# Designing a minibinder for the outer membrane lipoprotein Blc

The target is the outer membrane lipoprotein Blc from Pseudomonadota.

Target sequence: MTSPTPLRTSSTRLQGARSLVLSLGLAGALFVGTAQAQTAAPAPLATVPSVDLERYMGRWYEIARFPNRFQKDCSGPATADYLLQPGGRVQVTNRCPQADGKTDEAIGEARRVGEAGSPRLEVRFAPAWLSWLPMVWGNYWVIDLDPAYTLAVVSEPKREFLWVLARQPQVDAATWEALMARLRAQGFDLARLKPAGPTPGAPARP

Starting binder sequence: MPYVPKELLDFYKKADKKFDENGELLGDVDEEVEEVIEEMEDFDDEYGEFAEIAAAIREMVERIRNR

In silico complex, binder last:
């Protein structure tokens, strides 16, 4: 049973065709094609060209981060202590001060990914007997680092995590503002960023 | 600094008491070992990474049970 209704709808379709022709004649569709959102995948996250691991070792204070479901309990600035080990491995000791005066501590191992000088590392906190599992290694990409090794930014390929690390618990306002400009230029949403302690430019801890 | 979720870190500490450096149990498979694995399997895991770790540990435990 042919539905002549579609053919009557064809009459409507002919009227619609006239309407479509008029729409095309307005050339508005051409602007729609050029105005379609640029939904290209985000550019791959750029890193610093290289990292000298010996210079990178020692204590870093976490002075800001993106909020994440994993870091909920520190009452003060978290620290990371990096110690170079035989074979180029790095002992990682993360410390999180608690309100009760105790400090939570996580000990892990970092390793360089790629050639010497690579700014990309991986960090494991799982026991060594799980180190054969690829998923226990988290990405540690150094994406910003000053020539004096006093201010660093760490992220990972998806830009879901961001940590600002400094040799002191605070940095001055000018240094902070310059860093924010660089991170914004890399496509980070700085509205997500939370300082871990006093505002930049304030005196070091009272 | 890369971070491990507290729940996962606590799991690692519990698991490390149960296995030696080669991944062999330091005792029998018991209810406490099963609870550790189940906690890991139930962990909220956007990318399924923790579920894969739990599955690997469960397979290790099953091999030990079947000896």
């Amino acid at each position: 049973m042919t539905s002549p209704t579609p053919l009557r709808t064809s009459s409507t379709r002919l009227q619609g065709a006239r309407s479509l022709v008029l729409s095309l004649g307005l050339a508005g569709a051409l602007f729609v094609g050029t105005a379609q959102a640029q939904t290209a995948a985000p550019a791959p996250l750029a890193t610093v060209p290289s990292v000298d691991l010996e210079r990178y070792m020692g204590r870093w204070y976490e002075i800001a981060r993106f909020p994440n479901r994993f870091q909920k309990d520190c009452s003060g600035p978290a620290t990371a202590d990096y110690l170079l080990q035989p074979g180029g491995r790095v002992q990682v000791t993360n410390r999180c001060p608690q309100a009760d005066g105790k400090t939570d501590e996580a000990i892990g191992e970092a390793r360089r990914v790629g050639e010497a000088g690579s700014p990309r590392l991986e960090v494991r906190f799982a026991p060594a007997w799980l180190s054969w599992l690829p998923m226990v290694w988290g990405n540690y990409w150094v994406i910003d680092l000053d020539p004096a090794y006093t201010l660093a930014v760490v992220s990972e390929p998806k830009r879901e995590f961001l940590w600002v690390l400094a040799r002191q618990p605070q940095v001055d306002a000018a240094t902070w503002e310059a860093l924010m400009a660089r991170l914004r230029a890399q496509g980070f949403d700085l509205a997500r960023l939370k300082p871990a302690g006093p505002t930049p430019g304030a005196p070091a801890r009272p | 600094m890369p971070y491990v979720p507290k729940e996962l870190l606590d799991f690692y500490k519990k698991a490390d008491k149960k296995f030696d450096e080669n991944g062999e149990l330091l005792g029998d498979v018991d209810e406490e070992v099963e609870e550790v694995i189940e906690e890991m399997e139930d962990f909220d895991d956007e990318y399924g990474e923790f579920a894969e770790i739990a599955a690997a540990i469960r397979e290790m435990v099953e091999r030990i049970r079947n000896r």

All structures and binding outcomes here are computed; none has been measured.

## The N-terminal segment and the loops

In the binder, Val4 rests against target Phe125, while Asp16 touches target Pro127 and hydrogen-bonds to Trp129. What do the mutations V4L and D16R do?

Prediction: The modelled interaction gets much weaker, with no reliable bound structure. Arginine cannot accept a hydrogen bond as aspartate does, and leucine may crowd Phe125. The starting design remains the current lead.

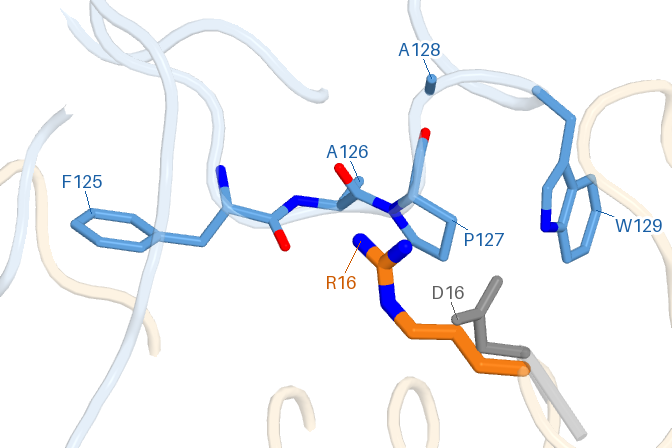
D16R, laid onto the earlier pose near target Pro127 and Trp129, with the old side chain gray, the new one orange and target residues blue. Each close-up shows one of several predicted models, with close polar atoms joined by dashes; only those that persist from model to model count as bonds in the text.

Binder loop residue Gly23 grazes target Trp129, and Glu46 has no consistent partner. How does a variant with G23A and E46I fare?

Prediction: It comes out far behind, without a dependable pose. The contacts do not explain this, though the loop may need glycine's flexibility.

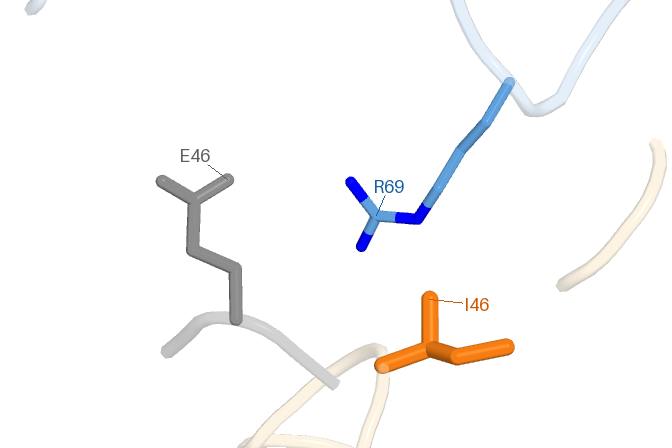
E46I, overlaid on the earlier pose near target Arg69.

What if V4L, at the contact with target Phe125, is paired with Y47F, in a binder loop that makes no lasting contact there?

Prediction: Predicted affinity is much lower, and the binder finds no settled placement. Both variants containing Leu4 behave this way, suggesting limited room, although neither isolates it.

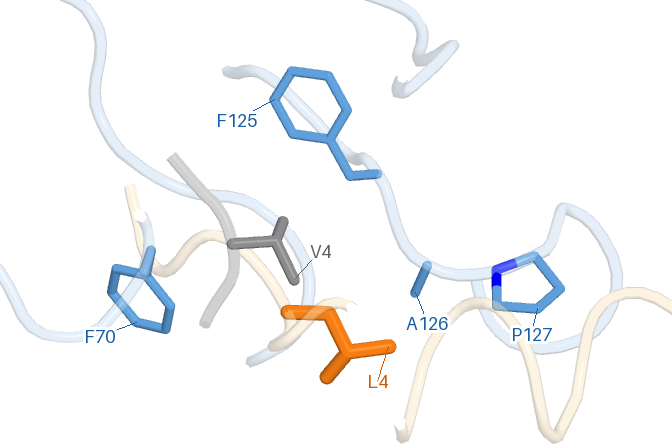
V4L beside target Phe70 and Phe125.

Binder Pro2 lies against target Val123 and Tyr140, its backbone hydrogen-bonded to Asn94. Tyr12, in the first helix, meets target Phe125, Ala126, Pro127 and Leu130. What follows from P2F with Y12W?

Prediction: The pair is expected to hurt, and the pose becomes uncertain. Either larger side chain could overfill an occupied space.

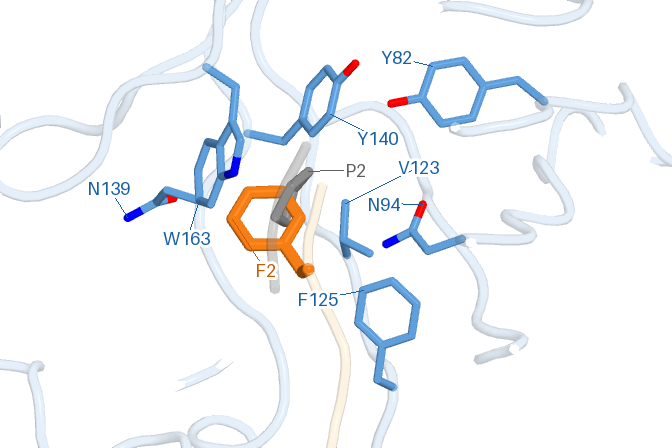
P2F among target Asn94, Val123 and Tyr140.

## The helices and the target's hydrophobic surface

Binder loop residue Phe19 contacts target Trp129, and Ile57 in the third helix contacts target Leu130. What is the effect of F19V with I57F?

Prediction: The predicted effect is negative. Val19 and Phe57 both meet Trp129, and binder Ile53 picks up Leu130. However, binder Ala15 loses Trp129 and Ala56 loses target Leu133, so redistributing the bulk probably loosens the neighboring fit.

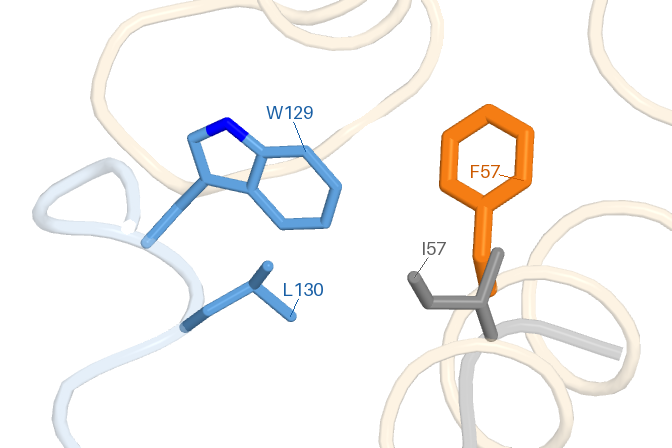
I57F beside target Trp129 and Leu130.

Leu9 in the binder's first helix sits against target Ala106, while Glu49 in the third brushes target Met135. How do L9R and E49T compare with the current lead?

Prediction: They fall far behind, yielding no trustworthy complex. Arginine may put charge into a nonpolar contact, and threonine is a poor helix former.

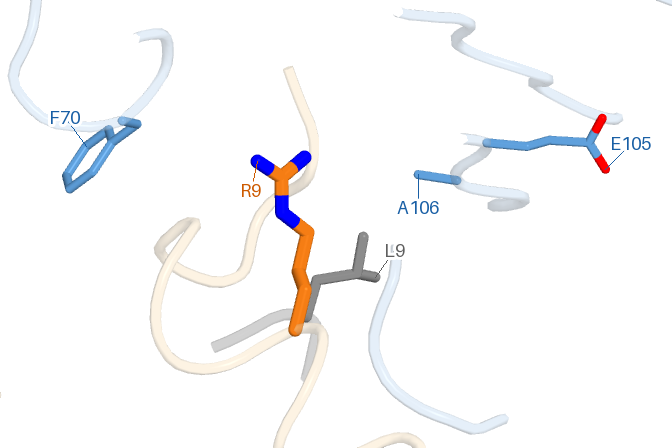
L9R, overlaid on the earlier pose near target Ala106.

Consider P2W, at the binder proline touching target Asn94, Val123 and Tyr140, with A56M, at the alanine facing target Leu133. What happens?

Prediction: The modelled interaction weakens sharply, and no clear pose emerges. Both variants with an aromatic residue at position 2 lose ground, consistent with crowding, though methionine could also be too long.

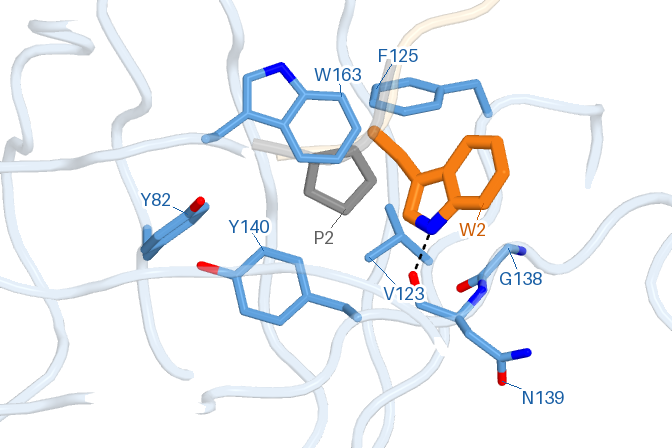
P2W near target Val123, Tyr140 and Trp163.

Binder Glu21 only skims target Trp129, as Glu49 does target Met135. What comes of E21D with E49L?

Prediction: Predicted affinity is higher, and this variant becomes the current lead. Asp21 stays peripheral, but Leu49 settles against Met135, the pose shifts, and binder Met60 gains target Trp132. Leucine plausibly suits the nonpolar methionine better than glutamate, though the mutations are not separated.

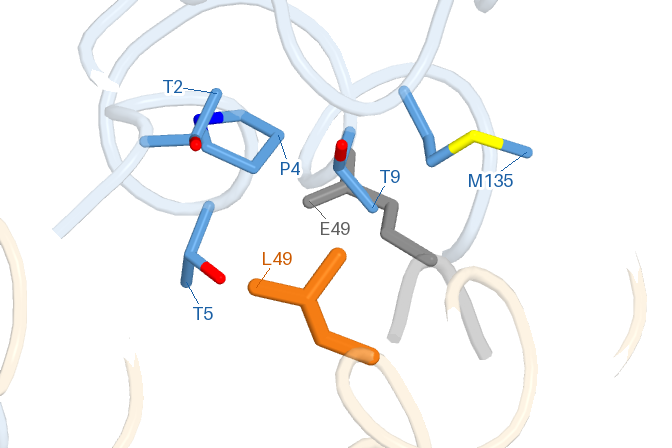
E49L beside target Met135.

In the current lead, binder Tyr3 touches target Met1, Phe70, Gln71 and Asn94, and Asp21 grazes target Trp129. How does Y3P with D21E fare?

Prediction: It comes out behind. Pro3 keeps Phe70 and Gln71 and reaches target Trp163, but gives up Met1 and Asn94; Glu21 remains marginal. These contacts offer no firm explanation.

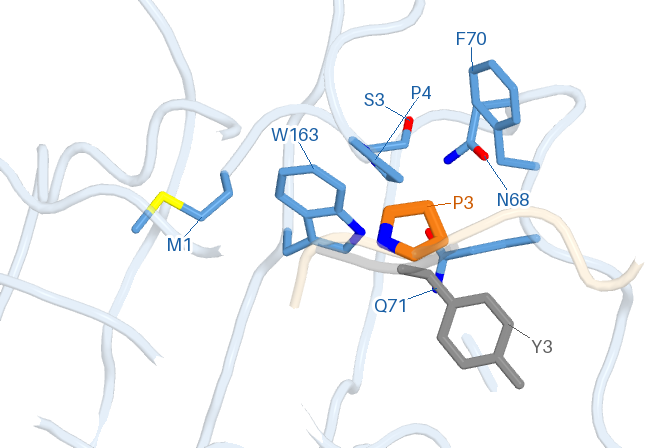
Y3P near target Phe70, Gln71 and Trp163.

Binder Phe19 leans on target Trp129, and Ile53 on target Met135 and Val136. What do F19P and I53E do?

Prediction: The predicted effect is strongly negative, with no credible docking. Glutamate would bring charge to a hydrophobic patch, while proline removes an aromatic ring and constrains the loop.

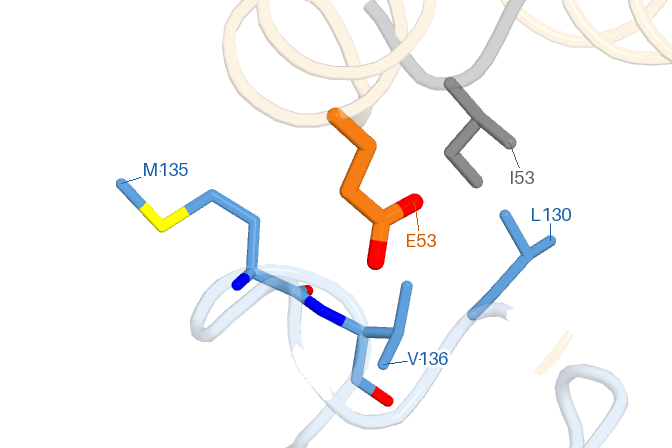
I53E near target Leu130, Met135 and Val136.

Binder Asp20 and Glu52 now make only glancing contact with target Trp129 and Met135, respectively. What about D20N with E52D?

Prediction: The modelled interaction gets weaker. The pose shifts and both residues stay marginal, with Asp52 also brushing target Arg13. The contacts reveal little, but aspartate generally supports helices less well than glutamate.

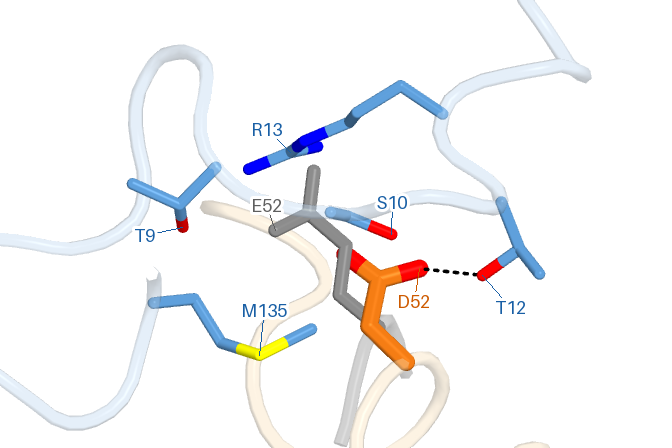
E52D near target Arg13 and Met135.

Ala15 in the binder's first helix sits against target Trp129, and loop residue Asp45 skims target Arg69. What is expected of A15K with D45H?

Prediction: They are expected to hurt greatly, leaving the binding position unresolved. Lysine may not fit where alanine does, and histidine removes a negative charge near the arginine.

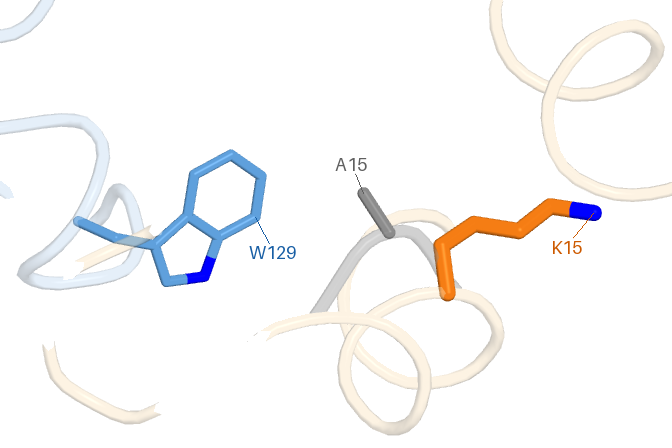
A15K, overlaid on the earlier pose beside target Trp129.

Binder Phe19 contacts target Trp129, and Leu49 contacts target Met135. How do the chemically similar replacements F19Y and L49I perform?

Prediction: Predicted affinity drops steeply, and no reliable pose remains. The added hydroxyl may be hard to accommodate, or isoleucine's branching near the backbone may disturb the helix.

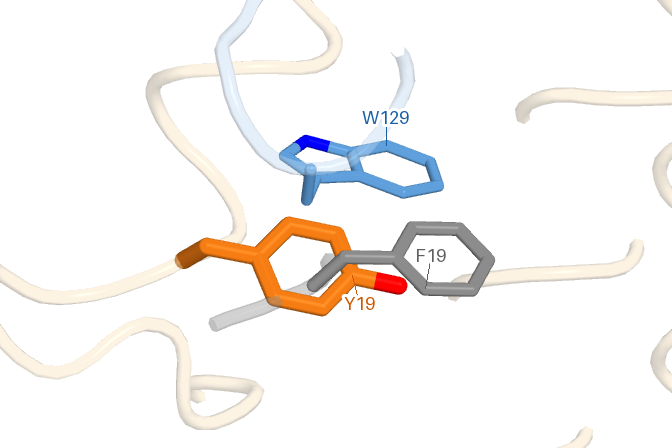
F19Y beside target Trp129.

## The Arg69 loop and the binder's N-terminal half

In the current lead, binder Tyr47 lies against target Arg69, while Val36 in the second helix has no regular target contact. What results from V36I with Y47D?

Prediction: The modelled interaction gets stronger, making this the current lead. Asp47 forms a salt bridge with Arg69, a likely source of the gain. Ile36 stays off the interface but could contribute through the fold.

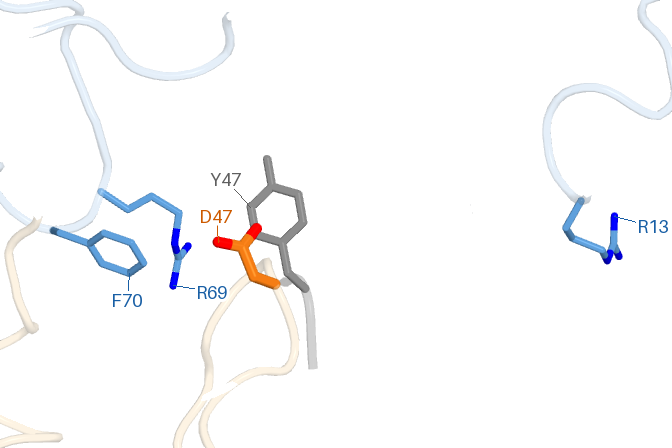
Y47D near target Arg69 and Phe70.

Binder Met1 nestles among target Glu62, Ala78, Thr79, Ala80 and Asn94, with a backbone hydrogen bond to Trp163. Leu49 rests on target Met135. What do M1N and L49E do?

Prediction: The variant comes out far behind, lacking a dependable pose. The starting design docks with Glu49, so suspicion also falls on asparagine, which is short and polar for the space methionine fills.

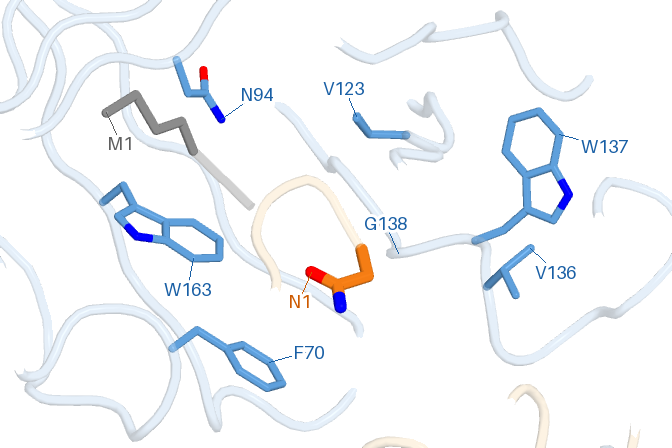
M1N, overlaid on the earlier pose near target Asn94 and Trp163.

Binder Tyr3 now touches target Phe70, Gln71, Asn94 and Cys96 and hydrogen-bonds to the Arg95 backbone; Asp21 still grazes target Trp129. How does Y3P with D21E fare alongside Ile36 and Asp47?

Prediction: The predicted effect is positive, and both mutations join the current lead. Pro3 meets target Phe70, Gln71, Phe161 and Trp163, while Glu21 stays peripheral. Binder Pro2 loses its Asn94 hydrogen bond and its contact with Trp163. Proline may fit well among these aromatic rings, but the same pair loses ground earlier, so any benefit appears to depend on the rest of the binder.

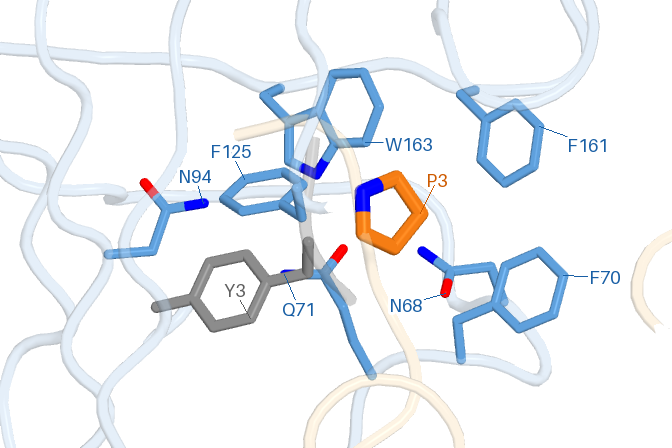
Y3P among target Phe70, Gln71, Phe161 and Trp163.

Binder Phe19 rests on target Trp129, which Gly23 just brushes. What is the effect of F19M with G23Y?

Prediction: Predicted affinity is far lower, with no convincing complex. The loop may need both phenylalanine's ring and glycine's flexibility, though neither is tested alone.

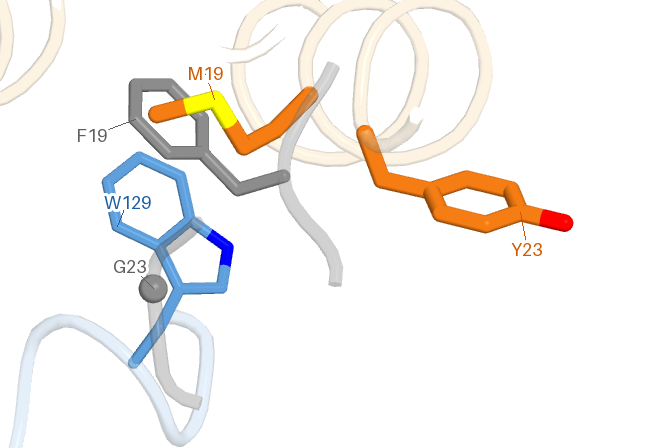
F19M and G23Y beside target Trp129.

## The complete interface

The best design carries Y3P, V36I, Y47D and E49L, with position 21 back to glutamate. It comes out far ahead of the start in the prediction, and its interface is modelled with confidence.

Final binder sequence: MPPVPKELLDFYKKADKKFDENGELLGDVDEEVEEIIEEMEDFDDEDGLFAEIAAAIREMVERIRNR

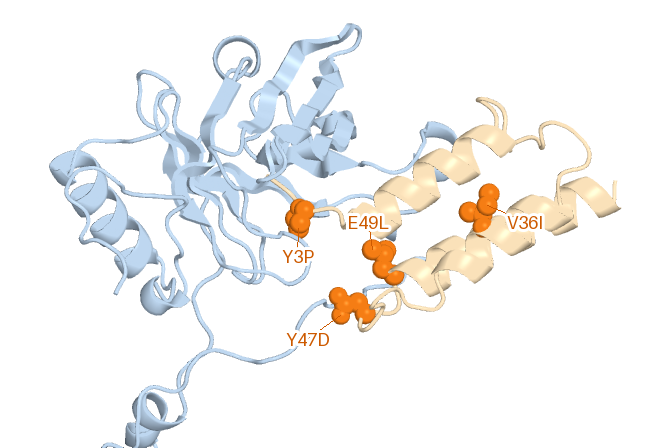
The final complex, with the target pale blue, the binder pale orange and side chains that differ from the start as orange spheres.

The predictions favor a closely fitting, nonpolar binder N-terminus: Met1 by target Ala80 and Trp163, Pro2 on Val123 and Tyr140, Val4 on Phe125 and Leu9 on Ala106. Pro3 is favored only in the later background.

Around target Pro127 and Trp129, they favor binder Tyr12, a small Ala15, a hydrogen-bonding Asp16 and an aromatic Phe19. The binder's third helix covers the target's hydrophobic stretch from Trp129 to Val136 with Leu49, Ile53, Ala56, Ile57 and Met60. Target Arg69 is matched by negative charge, from binder Asp44 and Asp47.

The predictions disfavor extra bulk at binder positions 2, 4, 12 and 56, charge at 9, 15, 49 and 53, and replacing Met1, Asp16, Phe19 or Gly23. Because every variant changes a pair of residues, each single-position preference remains an inference.